The target is a protein similar to an acyl-CoA-binding protein homolog. Its site is a mostly helical surface that mixes aliphatic and aromatic side chains with glutamines and lysines.

Target sequence: MPSEGSAEFQAAAAKIQQLQKMPDTETLKEIYALFKQVTVGDVTPADKPGFTDFQGKAKYAAREKIKGMSAEEAEQKYIAIVDRLVAEIGLKA

Starting minibinder, 63 residues: SEESEEEMRAKYRKAVRDAREELKKGGATDEEIRLILELYYQSGGDLRNIELQLEAVEEVLSE

Predicted structure:
Amino acid sequence: MPSEGSAEFQAAAAKIQQLQKMPDTETLKEIYALFKQVTVGDVTPADKPGFTDFQGKAKYAAREKIKGMSAEEAEQKYIAIVDRLVAEIGLKA
Amino acid sequence: SEESEEEMRAKYRKAVRDAREELKKGGATDEEIRLILELYYQSGGDLRNIELQLEAVEEVLSE
Repeated sequence: MPSEGSAEFQAAAAKIQQLQKMPDTETLKEIYALFKQVTVGDVTPADKPGFTDFQGKAKYAAREKIKGMSAEEAEQKYIAIVDRLVAEIGLKA
Repeated sequence: SEESEEEMRAKYRKAVRDAREELKKGGATDEEIRLILELYYQSGGDLRNIELQLEAVEEVLSE
């Protein structure tokens, strides 16, 4: 069963789709990996993509970079990035 | 009154289609668009509705 994270994490997650514009791709990779680290945990060999799976390769690489990070640290980093995005981009009205 | 499941799916499909069009206008390739939309809708949102959001991404990208 995937983790829901803390209330603070859930509040930050809700804001992602309320940003006035989409973050750049490298930022999306970073928050994706942190989100999965909180909700699922470490990436595993079962997550390895097929040779022609462009999206899967990018996702796997992003998660591999933070393998071993605690759920607590991942939440803190995720929330900090979302707060930065809200400050830089703004939320929809 | 409560939003039906079908109304929610239609709302998500519209949001994903709008995002796809915006990315196309910015010059993103089909491969890049798929990656960006998957990342965007798998990195946040209402955790209770994530499955409906992912379904909408798959549906729109299969068009």

All structures and binding effects described here are computed predictions, not measurements. The binder's second helix lies across target Met22, Leu28, Tyr32, Phe54, Gln55 and Lys59, while the following loop and third helix meet target Ala13, Gln17 and Phe35. Each design is made from, and compared with, the best so far, called the incumbent.

The first design pairs L35Y with G44L. Binder Leu35, in helix 2, rests against target Phe54, Gln55 and Ala58, and loop residue Gly44 grazes target Ala13, Ile16, Gln17, Phe35 and Tyr78. Grafting both onto the incumbent greatly loosens its predicted grip. The tyrosine trades Phe54 and Ala58 for target Thr25 and Lys59, and the new leucine meets Gln17. Either larger side chain could be unsettling the fit.

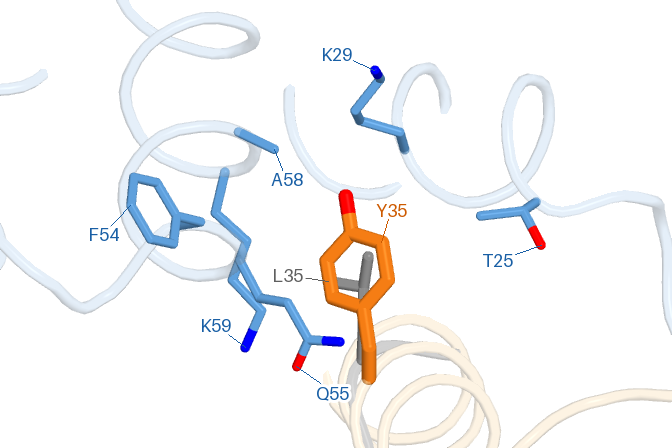
L35Y (old side chain gray, new orange) is shown among target residues in blue, including Thr25, Phe54, Gln55 and Lys59. Only one of the repeated predictions is pictured each time, with dashes for its possible hydrogen bonds; the text counts only contacts that most of the models share.

E31R reverses the charge of binder Glu31, which touches target Phe54 and hydrogen-bonds through its backbone to target Gln55. The binder bearing it is predicted to perform like the incumbent. Arginine keeps both contacts, suggesting that charge matters little here.

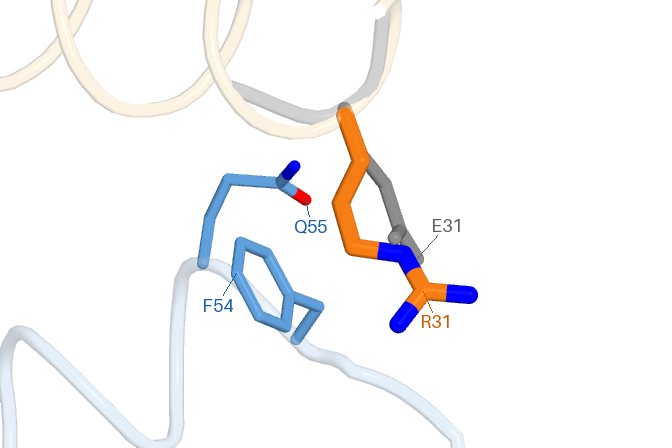
E31R is shown beside target Phe54 and Gln55.

L37K and L39Y alter helix 2, where Leu37 skims target Met22 and Leu39 sits against target Leu28, Lys29 and Tyr32. With both applied, predicted binding is sharply reduced. The binder cannot be placed reliably, so contacts cannot explain the loss or assign it to either substitution.

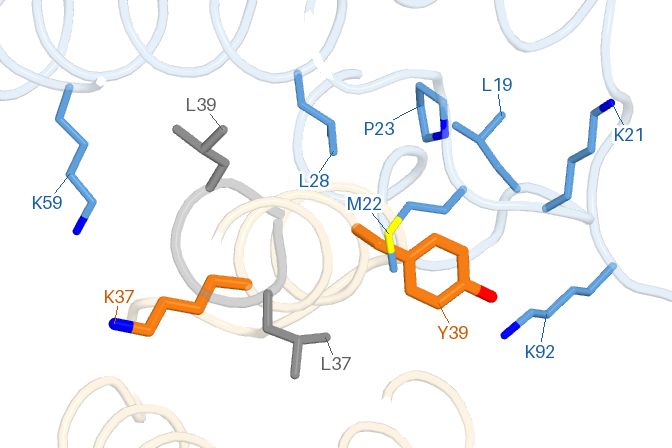
L39Y and L37K are laid onto the earlier design's pose, near target Met22, Leu28 and Lys59.

G44L now comes alone, replacing the loop glycine that lies close to target Ala13, Ile16 and Gln17. It loosens the modelled grip. Leucine presses on Ile16 and Gln17, while binder Tyr41 loses Gln17 and binder Ser43 stops packing against target Tyr32, which suggests crowding. The loss is smaller than in the earlier pair, so L35Y probably added a cost there.

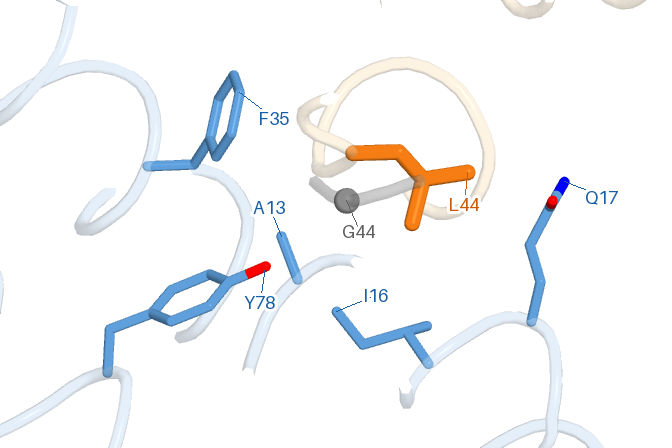
G44L is shown among target Ala13, Ile16, Gln17, Phe35 and Tyr78.

L47R replaces a helix 3 leucine that contacts target Glu4 and Phe35. This design is predicted to outperform the incumbent and takes its place. Arginine hydrogen-bonds to the backbone of target Ser3, and binder Ile36 gains target Thr25, although other contacts lapse, including binder Ile50 with Phe35. A positive, polar side chain may better suit the target's N-terminal stretch around the acidic Glu4.

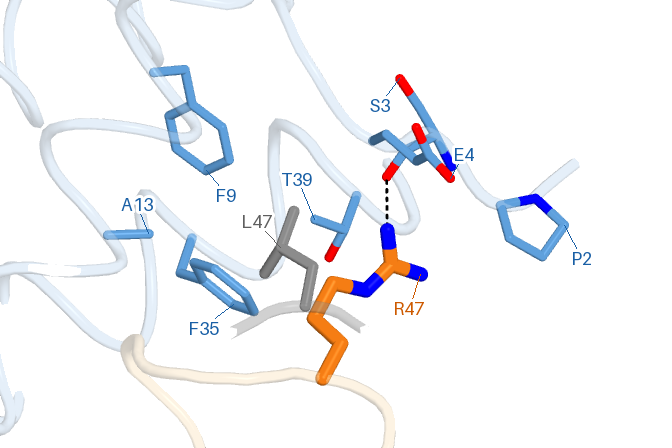
L47R is shown near target Ser3, Glu4 and Phe35.

Q42E changes a helix 2 glutamine that lies against target Tyr32 and hydrogen-bonds to target Lys59. With it applied, predicted binding is maintained, and the incumbent stays. Glutamate keeps Tyr32 and forms a salt bridge with Lys59, a gain perhaps offset by the cost of stripping water from the charges.

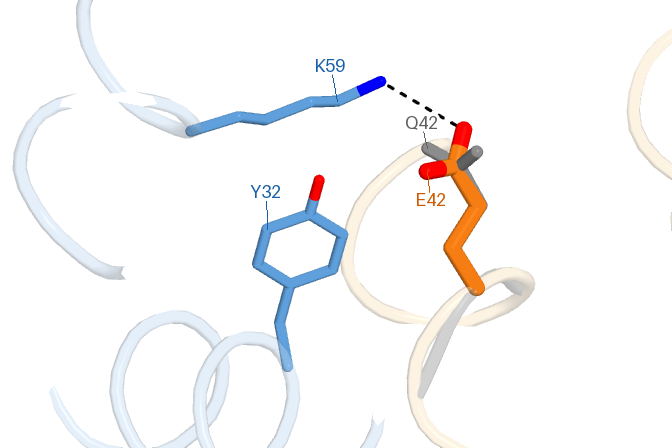
Q42E is shown with target Tyr32 and Lys59.

E31Y and G45M replace two binder residues whose backbones hydrogen-bond to the target, Glu31 to Gln55 and Gly45 to Ala13. Together they greatly weaken the predicted grip. Both bonds survive, tyrosine lies against target Phe54 and Gln55, and methionine reaches target Glu4, Phe9, Gln10, Ala13 and Phe35. Binder Arg47 loses target Ser3, possibly through crowding, but neither substitution can be singled out. More contact need not mean a better design.

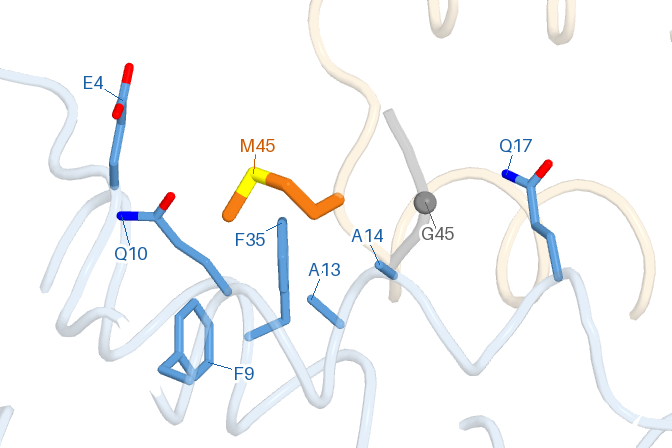
G45M is shown among target Glu4, Phe9, Gln10, Ala13 and Phe35.

Y40K removes a helix 2 ring that spans target Ile16, Gln17, Met22 and Leu28. The resulting binder is predicted to fall far short of the incumbent. Lysine retains only Gln17, and binder Ile36, Tyr41 and Ser43 also lose packing. A flexible, charged chain is probably a poor filler for this largely hydrophobic patch.

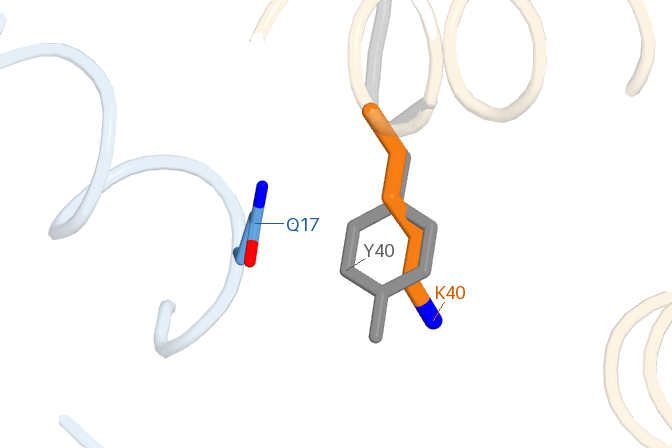
Y40K is shown by target Gln17, with the old binder laid onto the new pose.

L37F and Y40A change that same tyrosine and the binder leucine at the edge of target Met22. With the pair applied, computed binding drops steeply. Both new residues touch only Met22. The pair cannot be separated, but a ring at position 37 apparently does not replace the tyrosine's reach to target Ile16 and Leu28.

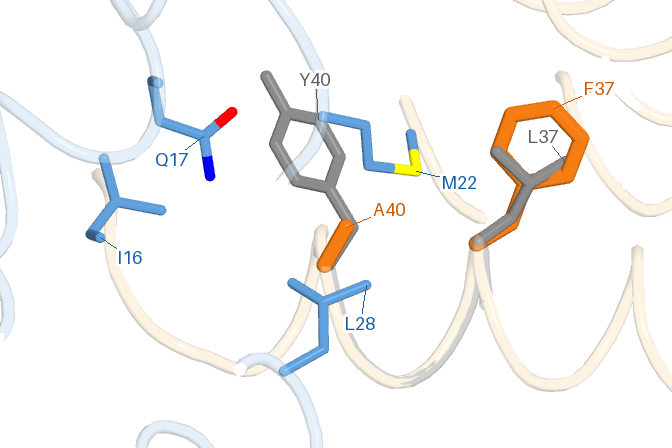
Y40A and L37F are shown with target Ile16, Gln17, Met22 and Leu28.

Q42F puts a ring in place of the binder glutamine that links target Tyr32 and Lys59. Grafting it on loosens the expected grip severely. Phenylalanine keeps Tyr32 but cannot hydrogen-bond to Lys59, and binder Arg47 and Gln53 lose their hydrogen bonds too. Lost polarity and added bulk probably both contribute.

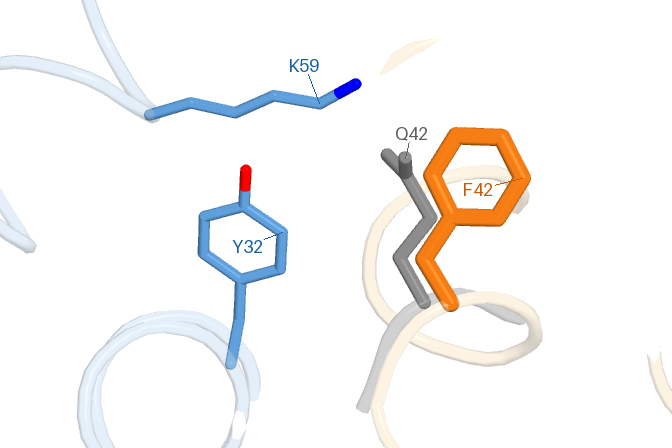
Q42F is shown with target Tyr32 and Lys59.

L37W and G44F enlarge two lightly engaged binder residues, Leu37 by target Met22 and Gly44 by target Ala13, Ile16 and Gln17. The design is predicted to underperform the incumbent by a wide margin. Both rings settle against those neighbours, but binder Tyr40 and Tyr41 lose Gln17. Crowding at position 44 would echo G44L, though the tryptophan may share responsibility.

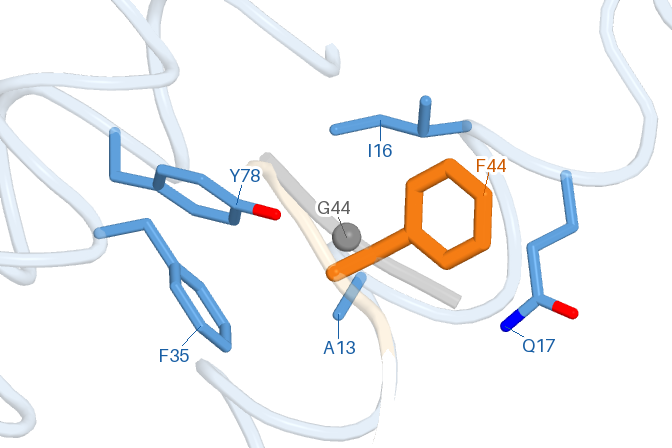
G44F is shown among target Ala13, Ile16, Gln17, Phe35 and Tyr78.

I36K replaces a helix 2 isoleucine that touches target Thr25. With it applied, binding is expected to hold steady, and the incumbent remains. Lysine lies along target Met22, Asp24 and Leu28 instead, apparently an even exchange.

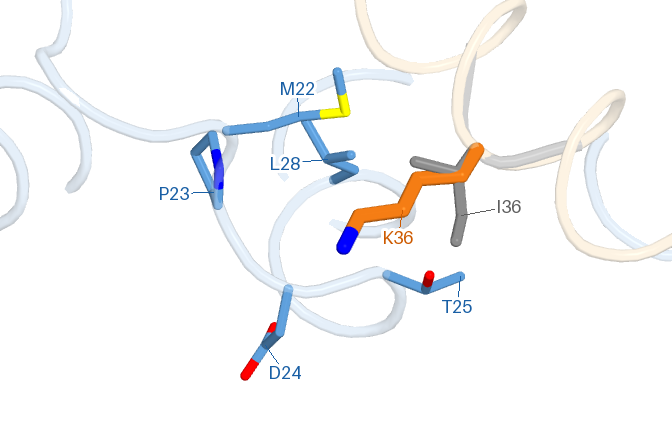
I36K is shown near target Met22, Asp24, Thr25 and Leu28.

G45R replaces the binder loop glycine whose backbone pairs with that of target Ala13. It weakens the predicted grip. Arginine only brushes the target, and both the Ala13 bond and binder Arg47's bond to target Ser3 disappear. This turn may have little tolerance for a long side chain.

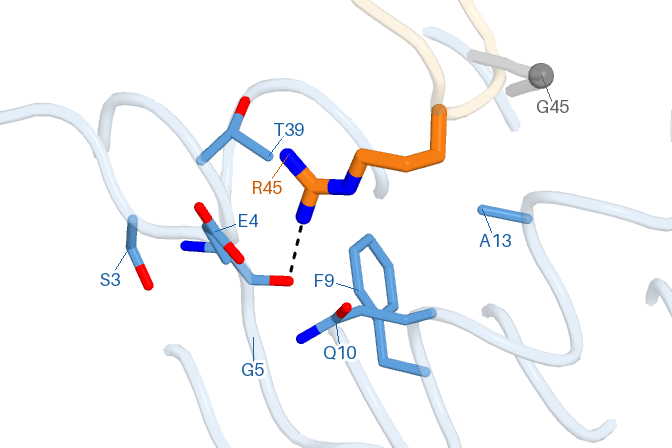
G45R is shown near target Ser3, Glu4, Ala13 and Thr39.

R34E reverses the charge of a helix 2 arginine resting on target Gln55. The binder bearing it is predicted to trail the incumbent. Glutamate keeps that contact, while binder Ile36 loses target Thr25 and hydrogen bonds around target Gln17 rearrange. These shifts offer no clear cause.

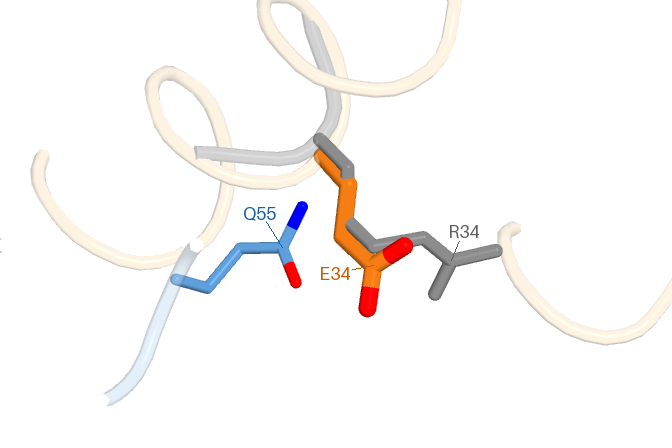
R34E is shown beside target Gln55.

N49R changes a helix 3 asparagine with no consistent target contact. With it applied, predicted binding is enhanced, and this design, which also carries L47R, becomes the incumbent. Arginine hydrogen-bonds to target Gln17, and binder Ile50 and Glu38 regain packing against target Phe35 and Lys59, respectively. Its longer reach plausibly helps, even though binder Gly45 and Arg47 lose their hydrogen bonds.

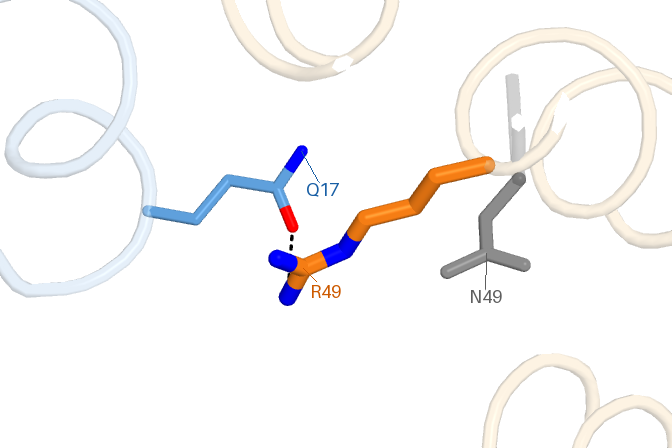
N49R is shown beside target Gln17.

E51R alters another helix 3 residue without a stable target partner. Grafting it on leaves the modelled grip unchanged, and it is not kept. This arginine finds no partner either, so extra positive charge alone seems insufficient.

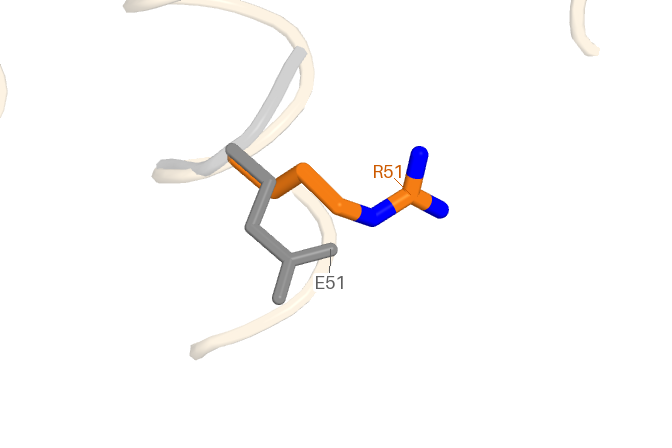
E51R is shown with no target residue close enough to draw.

D18E lengthens a helix 1 aspartate that lies away from the target. The design is predicted to match the incumbent, which stays. Glutamate keeps the charge and likewise makes no contact, so it probably changes little.

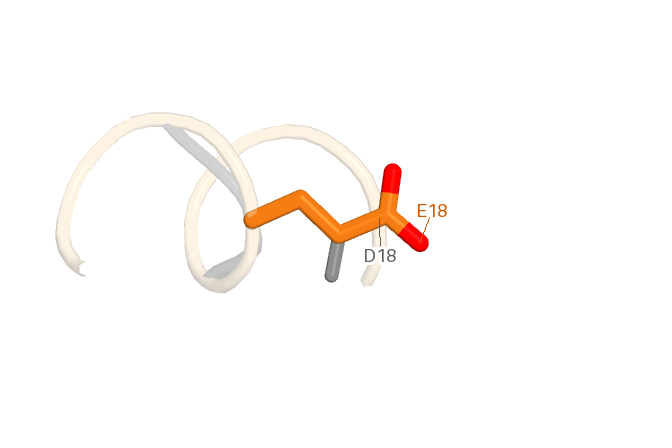
D18E is shown with no target residue nearby.

Q42L places an aliphatic side chain where binder Gln42 meets target Tyr32 and Lys59. With it applied, computed binding is reduced. Leucine preserves the Tyr32 contact but forfeits the Lys59 bond. Since glutamate is tolerated and phenylalanine is not, this position appears to need a polar partner for the lysine.

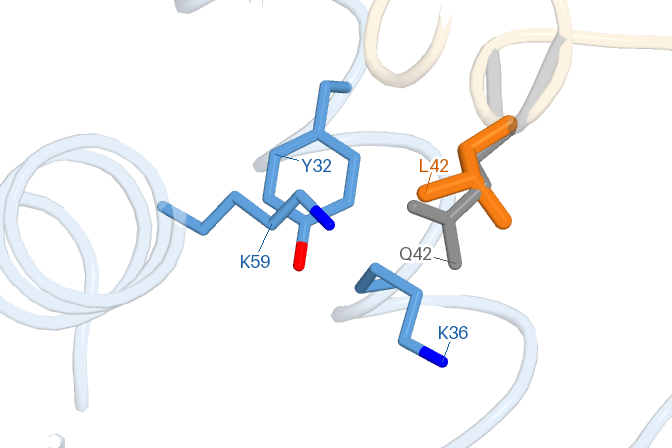
Q42L is shown with target Tyr32, Lys36 and Lys59.

E31D shortens the binder glutamate beside target Phe54 and Gln55, and G44S replaces the glycine that grazes target Ala13, Gln17, Phe35 and Tyr78. Grafting both on improves the predicted grip and gives a new incumbent. Aspartate keeps the old contacts, while serine nestles against target Ala13 and Ile16 and hydrogen-bonds to Gln17. A small polar group may fit where leucine and phenylalanine crowd, but neither substitution is tested alone, so the credit belongs to the pair.

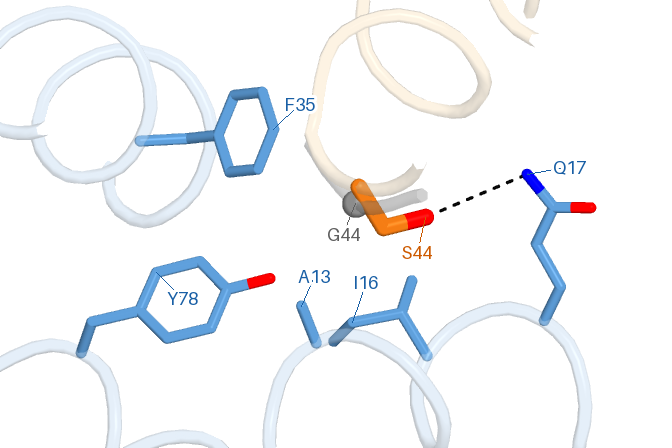
G44S is shown among target Ala13, Ile16, Gln17, Phe35 and Tyr78.

The best design overall carries E31D, G44S, L47R and N49R. It is predicted to bind far better than the start, with a confidently modelled interface.

Final sequence: SEESEEEMRAKYRKAVRDAREELKKGGATDDEIRLILELYYQSSGDRRRIELQLEAVEEVLSE

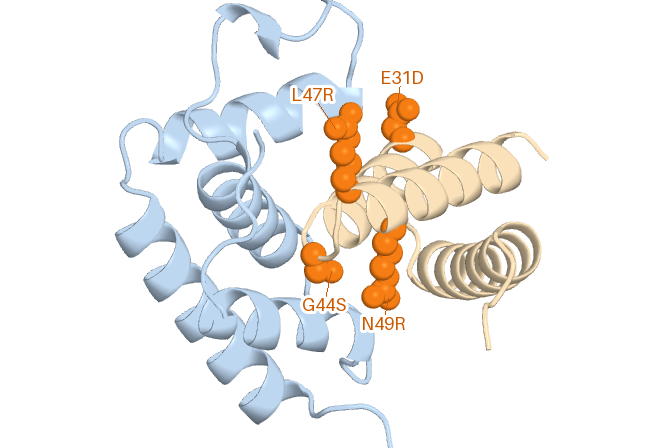
The final complex shows the target in pale blue and the binder in pale orange, with the side chains from E31D, G44S, L47R and N49R as orange spheres.

For this target, the predictions favor a binder helix with a hydrophobic face and polar edges. Binder position 40 wants a ring such as tyrosine over target Ile16, Met22 and Leu28. Leucines at 35 and 39 cover target Phe54 and Tyr32, respectively, and are worth keeping, although their replacements appear only in pairs. Position 42 wants glutamine or glutamate facing target Lys59, which also forms a salt bridge with binder Glu38. Arginine is preferred at 49, where it joins binder Ser44 and Gln53 in hydrogen-bonding to target Gln17, and at 47, although that side chain has no steady contact in the final model.

The predictions also favor small residues in the binder's loop, with serine or glycine at 44 and glycine at 45. They argue against bulk at those two positions, lysine at 40, hydrophobic residues at 42 and glutamate at 34, and they show little to gain from the substitutions tried away from the interface.